Interviewer: How does a nanobody grip a site that mixes an exposed strand, greasy side chains and charged loops? The target is the H/ACA RNA-protein complex protein Gar1 from a Nitrososphaeria archaeon.

Target sequence: MHLTRVLKTISWTIFKNTKTILFYVAPKITVSRIGILWRIVNNNLVIKCEKVPKLGEIVYDMKLKEVGIVRNVFGPVSQPFIEVKPNTNVQYSLGEVFYIVERAGR

Starting nanobody, numbered sequentially along the chain: QVQLVESGGGLVQAGGSLRLSCAASGSIDFHSDGGWYRQAPGKQRELVAAILLTEIFAYADSVKGRFTLSRDNAKNTVYLQMNSLKPEDTAVYYCNVYGLGDYWGQGTQVTVSS

Predicted complex (target, then binder):
């Protein structure tokens, strides 16, 4: 699933109170780098994190294609890691940068 | 076949501005998703900014508030306005259109001196 389906839902919800003749132009979206693909273990991605996402959060590649969902968070506080089970037909390579979508108003 | 040409890079002092252009030849559909990426020497290519659903602009947190996407459909061109440039923004900048796979042109060099 591409990020666009999530953004359609968010855009519609945010702009519902205007009754203008124009469709609402969605606000700017912030995409946060979380870290790099460090290892692949049993077909799961282990990401060395600079920013720690929550369990169940959607992880995106640099083209904002959904890669998978955070299944595990582990490692020392000074160097956290996450495990992501990749969706089918997702391409990835070691060292690739991964992202999450920041929620509006944070 | 399909060509994307980046231009507008250069050397600029910190705090300065540049505008990058991505011109597409042929029948590239900018109604599809696309964006700007950058790669500094020895670092991974990373997302800078993207256009989604033709109208939704997504920005990396490191450039939010400083960089602005725009486009001119009549010229089949997408722009990246870069303000308040920092030395950390030094990189080769690339544009890409989703659906073209791993096509990456030569890019345009941006160098920000302190």
């Amino acid at each position: 699933m591409h990020l666009t389906r999530v953004l359609k839902t968010i855009s519609w919800t945010i702009f519902k109170n205007t009754k203008t003749i124009l469709f609402y132009v969605a606000p700017k979206i912030t995409v946060s780098r979380i870290g790099i693909l460090w290892r692949i273990v049993n077909n799961n991605l282990v990401i060395k994190c600079e920013k720690v996402p929550k369990l169940g959060e959607i992880v995106y590649d640099m083209k904002l294609k959904e890669v998978g969902i955070v299944r595990n968070v582990f490692g020392p506080v000074s160097q956290p890691f996450i495990e992501v089970k990749p969706n089918t037909n997702v391409q990835y390579s070691l060292g690739e940068v991964f992202y999450i979508v920041e929620r509006a108003g944070r | 076949q399909v060509q994307l040409v980046e231009s507008g890079g250069g050397l600029v002092q910190a705090g300065g501005s540049l505008r990058l252009s991505c011109a597409a030849s042929g029948s590239i559909d900018f109604h599809s998703d696309g964006g700007w990426y950058r790669q500094a020497p020895g670092k991974q290519r990373e997302l800078v900014a993207a256009i989604l659903l033709t109208e939704i602009f997504a920005y990396a947190d490191s450039v939010k508030g400083r960089f602005t996407l725009s486009r001119d459909n009549a010229k089949n061109t997408v722009y990246l306005q870069m303000n308040s440039l920092k030395p950390e923004d030094t990189a080769v900048y690339y544009c890409n259109v989703y659906g073209l796979g791993d096509y990456w042109g030569q890019g345009t060099q941006v160098t920000v001196s302190s």

Designer: Initially, binder Phe57 and Tyr59 in CDR2 pair backbone to backbone with target Ile29 and Val31, while the framework covers target Met62 and Leu64. All structures and binding outcomes here are computed, not measured.

Interviewer: The first trial is G101E in CDR3, where the glycine backbone hydrogen-bonds to target Lys63. Is the variant preferred?

Designer: No, the start is predicted to bind better. The variant has no reliable pose; perhaps the loop needs glycine's flexibility.

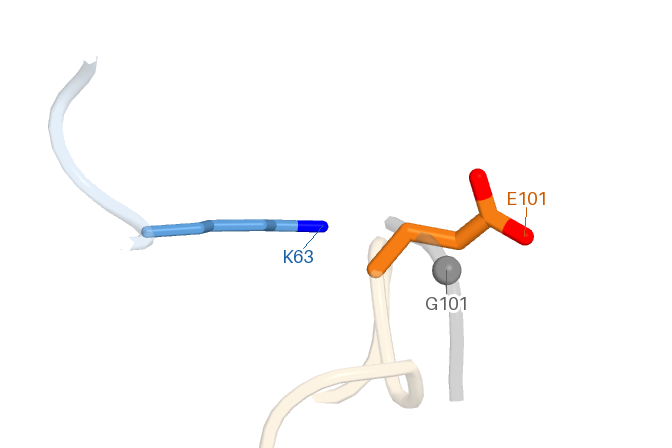
G101E near target Lys63, with old side chains gray, new ones orange and target residues blue. Dashes in these pictures mark polar contacts in a single prediction; the text goes by what most predictions agree on, which may be fewer bonds.

Interviewer: Imagine D33A/T54G. Asp33 in CDR1 grazes target His2 and Thr4; Thr54 in CDR2 has no steady partner. How does affinity compare?

Designer: Predicted affinity is lower. The pose becomes uncertain, and such faint contacts don't explain why.

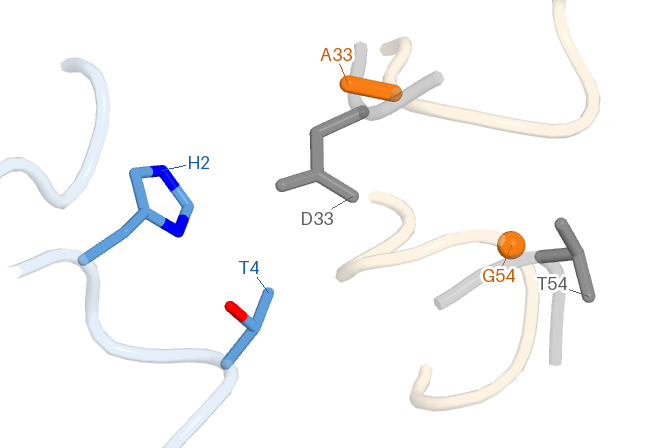
D33A/T54G overlaid on the earlier pose, with target His2 and Thr4.

Interviewer: Phe57 pairs with target Ile29 through its backbone. Which way does F57E move binding?

Designer: Sharply upward in the predictions, making this the current lead. Glu57 keeps that pairing, extends it to target Pro27, and lies against target Lys28, forming a salt bridge. Binder Leu52 loses target Thr4, but the longer pairing and matched charge probably outweigh that.

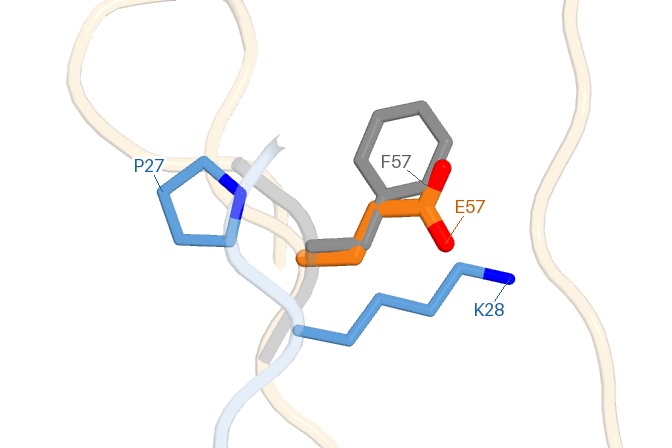
F57E with target Pro27 and Lys28.

Interviewer: Tyr98 in CDR3 rests against target Lys63. Is Y98W worse than the current lead?

Designer: No, they're predicted to be comparable. The pose shifts, but tryptophan meets the same lysine, so the larger ring apparently adds little.

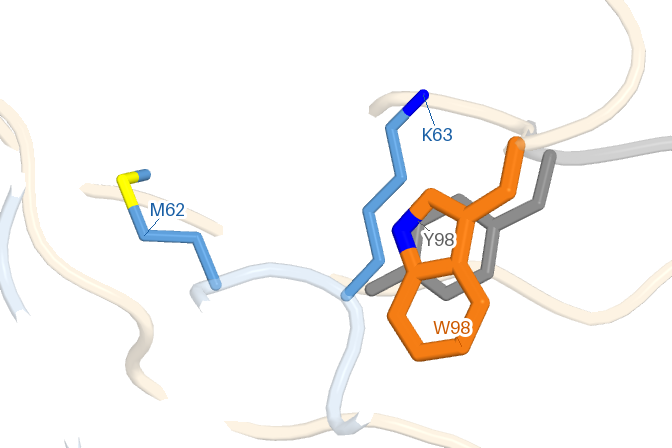
Y98W with target Met62 and Lys63, the old binder overlaid on the new pose.

Interviewer: In CDR2, Leu52 touches target Leu64 and Ala58 touches target Ile29. Does L52I/A58T bind better or worse?

Designer: Far worse, by prediction, with no dependable pose. Both new side chains branch near the backbone and may crowd the interface, but their effects can't be separated.

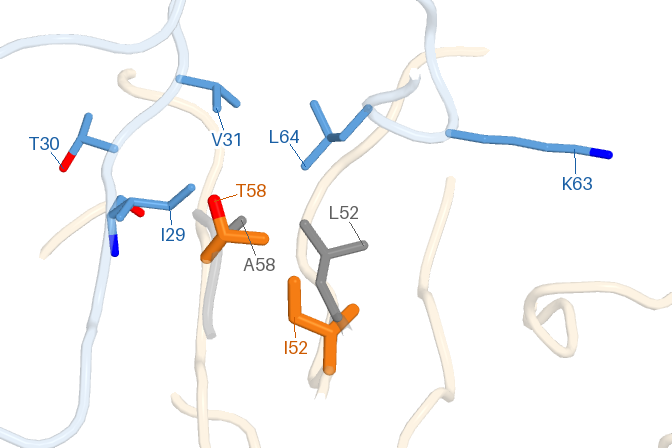
L52I/A58T overlaid on the earlier pose, with target Ile29, Thr30, Val31, Lys63 and Leu64.

Interviewer: Tyr59 pairs with target Ile29 and Val31, and Asp102 in CDR3 forms a salt bridge with target Lys63. Is Y59K/D102N worth keeping?

Designer: No, predicted binding declines steeply. Lys59 retains the pairing, but Asn102 offers only a hydrogen bond, and binder Glu57 loses its packing against target Lys28. Either mutation could hurt by making the binder more positive near target lysines.

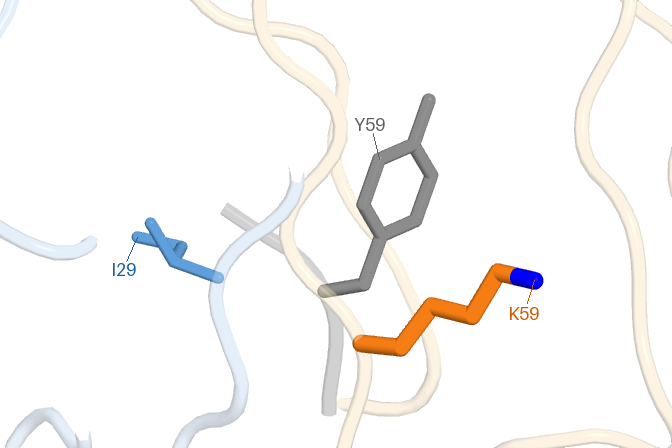
Y59K with target Ile29.

Interviewer: Would L52F, changing the leucine against target Leu64, be preferred?

Designer: No, the current lead is predicted to bind better. Phe52 keeps Leu64 and reaches target Leu7, so the contacts don't explain the loss.

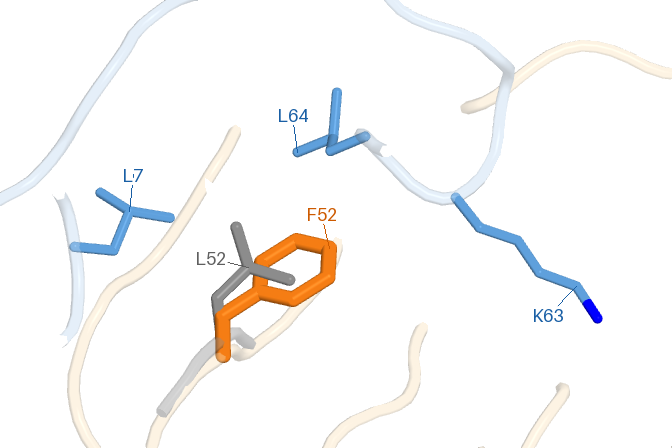
L52F with target Leu7, Lys63 and Leu64, the old binder overlaid on the new pose.

Interviewer: Picture E55G/Y98D. Glu55 in CDR2 brushes target Pro27, and Tyr98 leans on target Lys63. What happens to affinity?

Designer: It's predicted to rise, and this becomes the current lead. In a shifted pose, binder Asp98 and Asp33 both form salt bridges with target Lys65, while Gly55 skims target Ala26 and Pro27. Binder Gln44 loses its hydrogen bond to target Arg33. Charge pairing plausibly helps, though neither mutation is isolated.

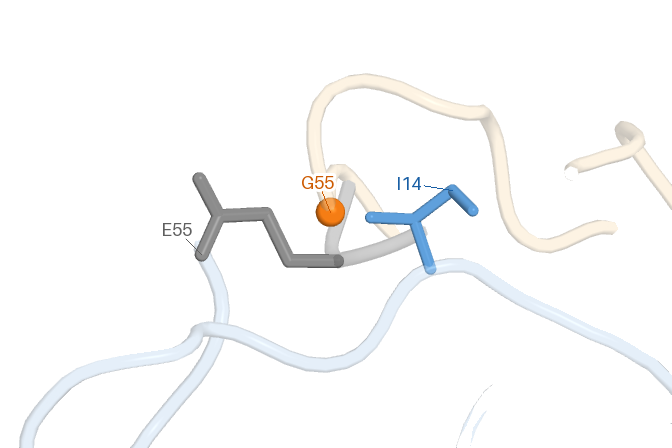
E55G with target Ile14, the old binder overlaid on the new pose.

Interviewer: Ala58 sits against target Ile29. Where does A58L take binding?

Designer: Far downward, as modelled. Leu58 touches target Ile29, Val31 and Leu64, but the pose moves and binder Glu57 loses its backbone bond to target Pro27. The bulk probably pries at the paired strands.

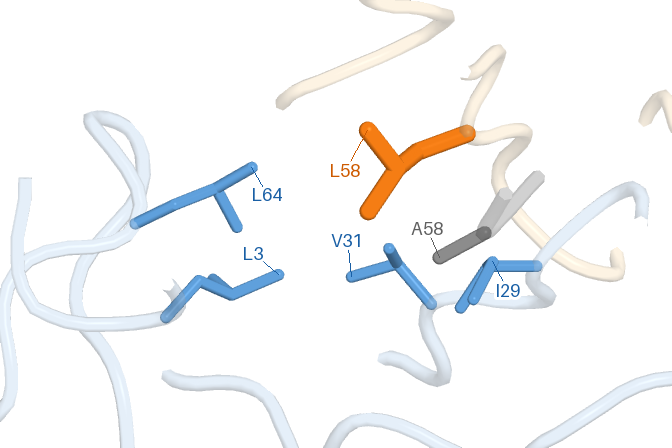
A58L with target Leu3, Ile29, Val31 and Leu64.

Interviewer: Glu57 pairs with target Pro27 and Ile29 and lies along Lys28. Is E57P worse?

Designer: Yes, it's predicted to be much worse, with no trustworthy pose. Proline lacks a backbone NH, which likely breaks the pairing.

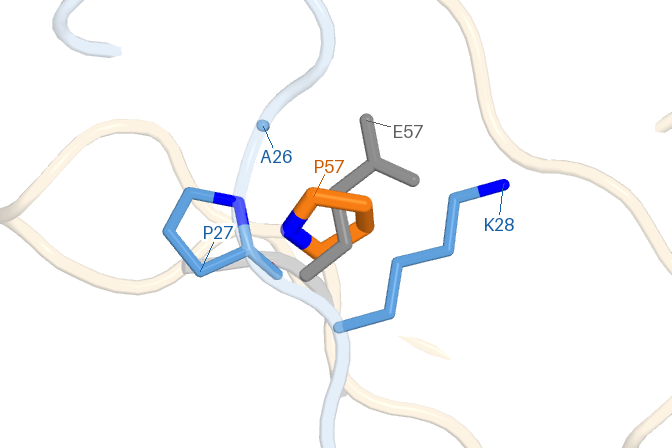
E57P overlaid on the earlier pose, with target Ala26, Pro27 and Lys28.

Interviewer: Phe30 in CDR1 and Thr54 have no steady target contacts. Is F30P/T54G better or worse?

Designer: Neither; predicted binding is about the same, so the current lead stays. The pose shifts, Pro30 remains uninvolved and Gly54 just grazes target Ala26. Both positions seem peripheral here.

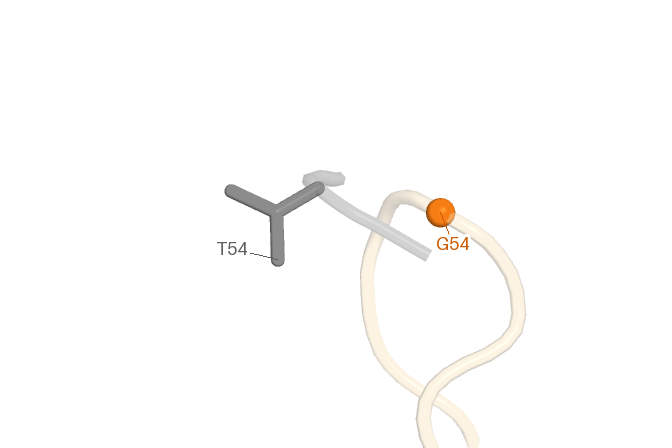
T54G, with no target residue close enough to draw.

Interviewer: His31 in CDR1 has no regular partner, while Ile56 in CDR2 contacts target Pro27 and Ile29. Is H31S/I56T worth adopting?

Designer: Not especially; computed binding barely changes. Despite a shifted pose, Thr56 keeps both partners, perhaps because it branches like isoleucine. Ser31 finds no lasting contact.

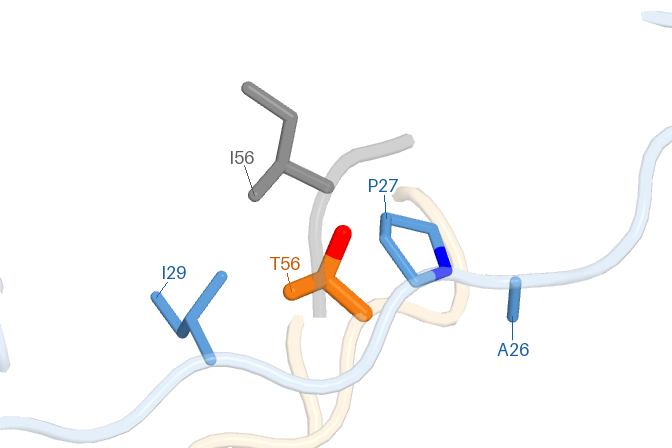
I56T with target Ala26, Pro27 and Ile29.

Interviewer: Would I56H, at that same spot against target Pro27 and Ile29, be preferred?

Designer: No, the predictions favor the current lead. His56 keeps Pro27 but loses Ile29, and as the pose moves, binder Asp61 loses its hydrogen bond to target Ser32. A flat ring seems to fit less well than a compact, branched side chain.

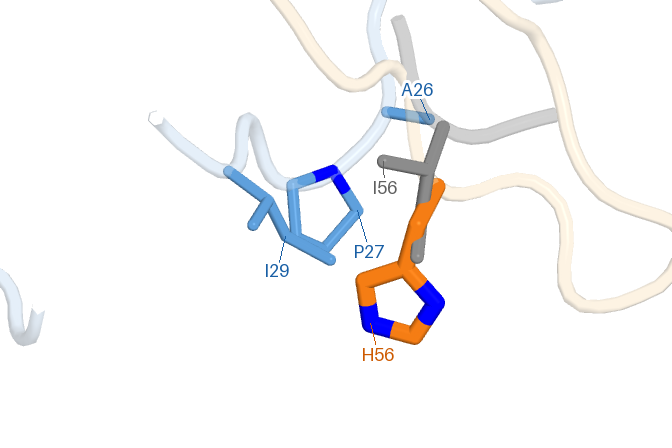
I56H with target Ala26, Pro27 and Ile29.

Interviewer: Suppose only H31D is made, at that uninvolved CDR1 histidine. How does affinity compare?

Designer: It's predicted to be roughly unchanged. The pose shifts, but Asp31 has no steady partner, and an unpaired charge apparently offers little.

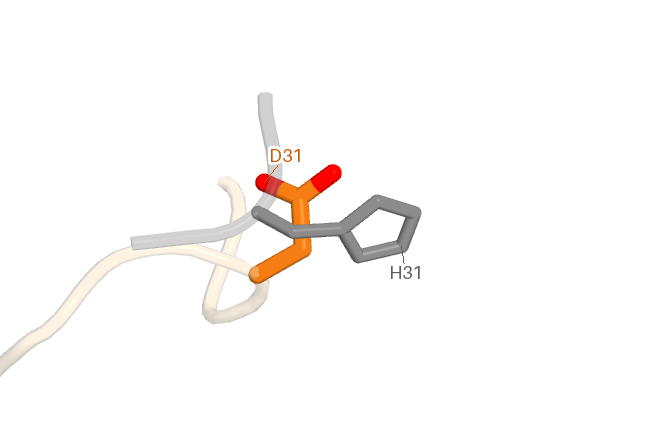
H31D, the old binder overlaid on the new pose, with no target residue close enough to draw.

Interviewer: Neither Gly35 in CDR1 nor Leu53 in CDR2 steadily touches the target now. Which way does G35V/L53V move binding?

Designer: Steeply downward in the predictions. The pose changes, yet neither valine makes steady contact, so there's no direct explanation. Either might disturb the nanobody's own shape.

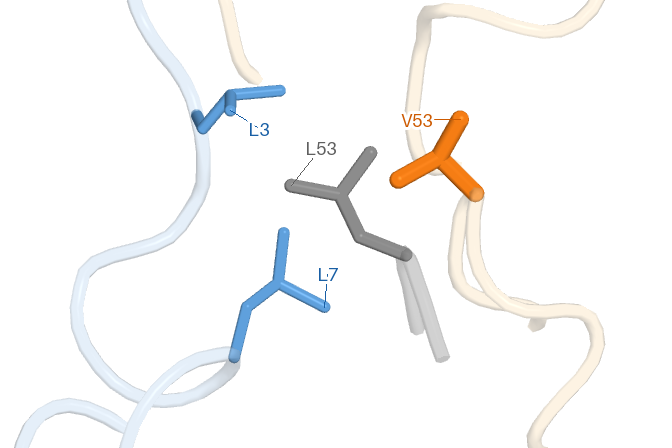
L53V with target Leu3 and Leu7, the old binder overlaid on the new pose.

Interviewer: Ser32 and Gly34 in CDR1 also lack steady contacts. Is S32H/G34D worse?

Designer: No, predicted binding is comparable. Neither new residue engages the target, which may explain the tolerance. Binder Asp61 trades its hydrogen bond with target Ser32 for contact with Thr30.

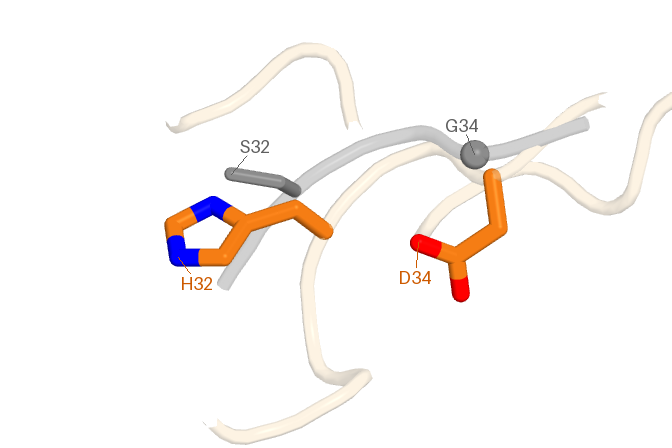
S32H/G34D, the old binder overlaid on the new pose, with no target residue close enough to draw.

Interviewer: E57Y replaces the glutamate that pairs with the target strand and lies along Lys28. Better or worse?

Designer: Worse, by prediction. In a shifted pose, Tyr57 keeps the backbone bonds to target Pro27 and Ile29 but loses Lys28. That suggests the acidic side chain matters too.

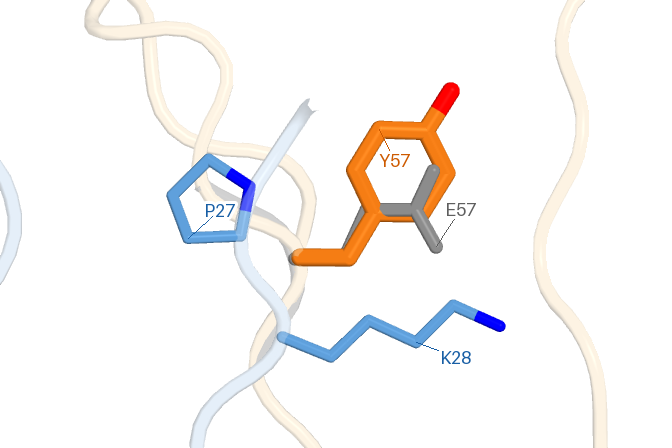
E57Y with target Pro27 and Lys28, the old binder overlaid on the new pose.

Interviewer: Asp33 forms a salt bridge with target Lys65, and Glu57 meets target Pro27, Lys28 and Ile29. Is D33E/E57V worth keeping?

Designer: No, predicted binding declines. The pose shifts, Glu33 loses the salt bridge despite its unchanged charge, and Val57 keeps only the backbone pairing. Either loss could be responsible.

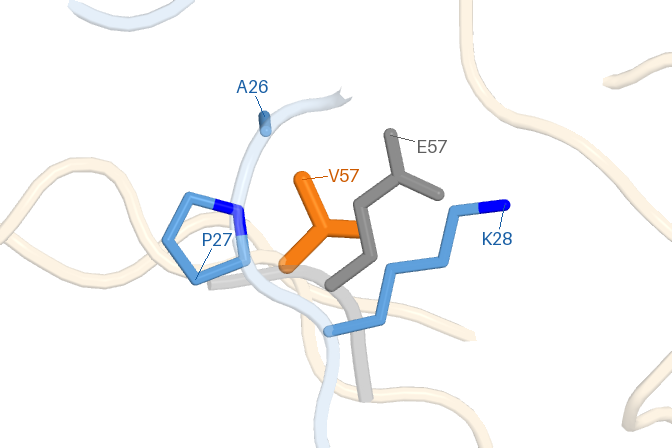
E57V with target Ala26, Pro27 and Lys28.

Interviewer: Would A58D, replacing the alanine against target Ile29, be preferred?

Designer: No, the current lead is predicted to bind far better. The variant has no credible pose, probably because a charge is costly to bury in this tight, greasy spot.

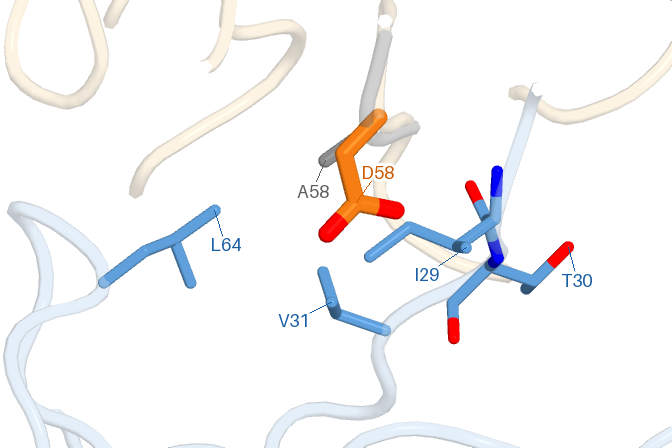
A58D overlaid on the earlier pose, with target Ile29, Thr30, Val31 and Leu64.

Interviewer: Which design is best overall?

Designer: The one carrying E55G/F57E/Y98D, with a confidently modelled interface and far better predicted binding than the start.

Final sequence: QVQLVESGGGLVQAGGSLRLSCAASGSIDFHSDGGWYRQAPGKQRELVAAILLTGIEAYADSVKGRFTLSRDNAKNTVYLQMNSLKPEDTAVYYCNVDGLGDYWGQGTQVTVSS

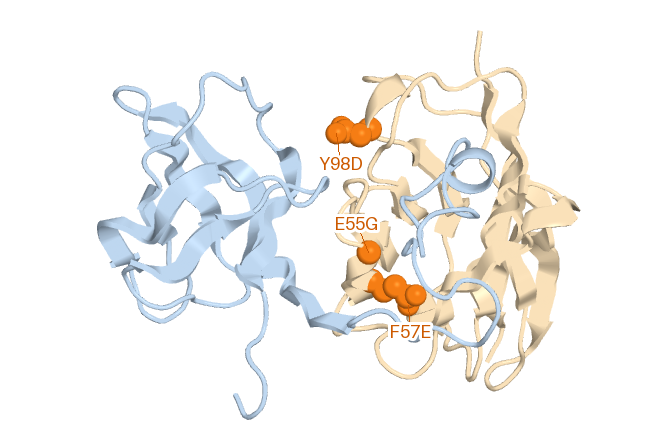
The final complex, target pale blue and binder pale orange, with side chains that differ from the start as orange spheres.

Interviewer: What does this target want from a binder?

Designer: The predictions favor backbone pairing from binder Glu57, Tyr59 and Asp61 to target Pro27, Ile29 and Val31. Along that strand, they favor a compact, branched residue at 56, glutamate at 57 beside target Lys28, and a small alanine at 58.

The best design also sets binder Asp33 and Asp98 against target Lys65. Its framework supplies Glu46 for target Arg33, Tyr37 and Trp104 for target Met62, and Leu47 for target Leu64 and Tyr99, though those positions are never varied.

The predictions disfavor proline or aromatics at binder position 57, bulk or charge at 58, histidine at 56, phenylalanine at 52 and glutamate at 101. Extra contacts seem to help only when the strand pairing and nearby charge matches survive.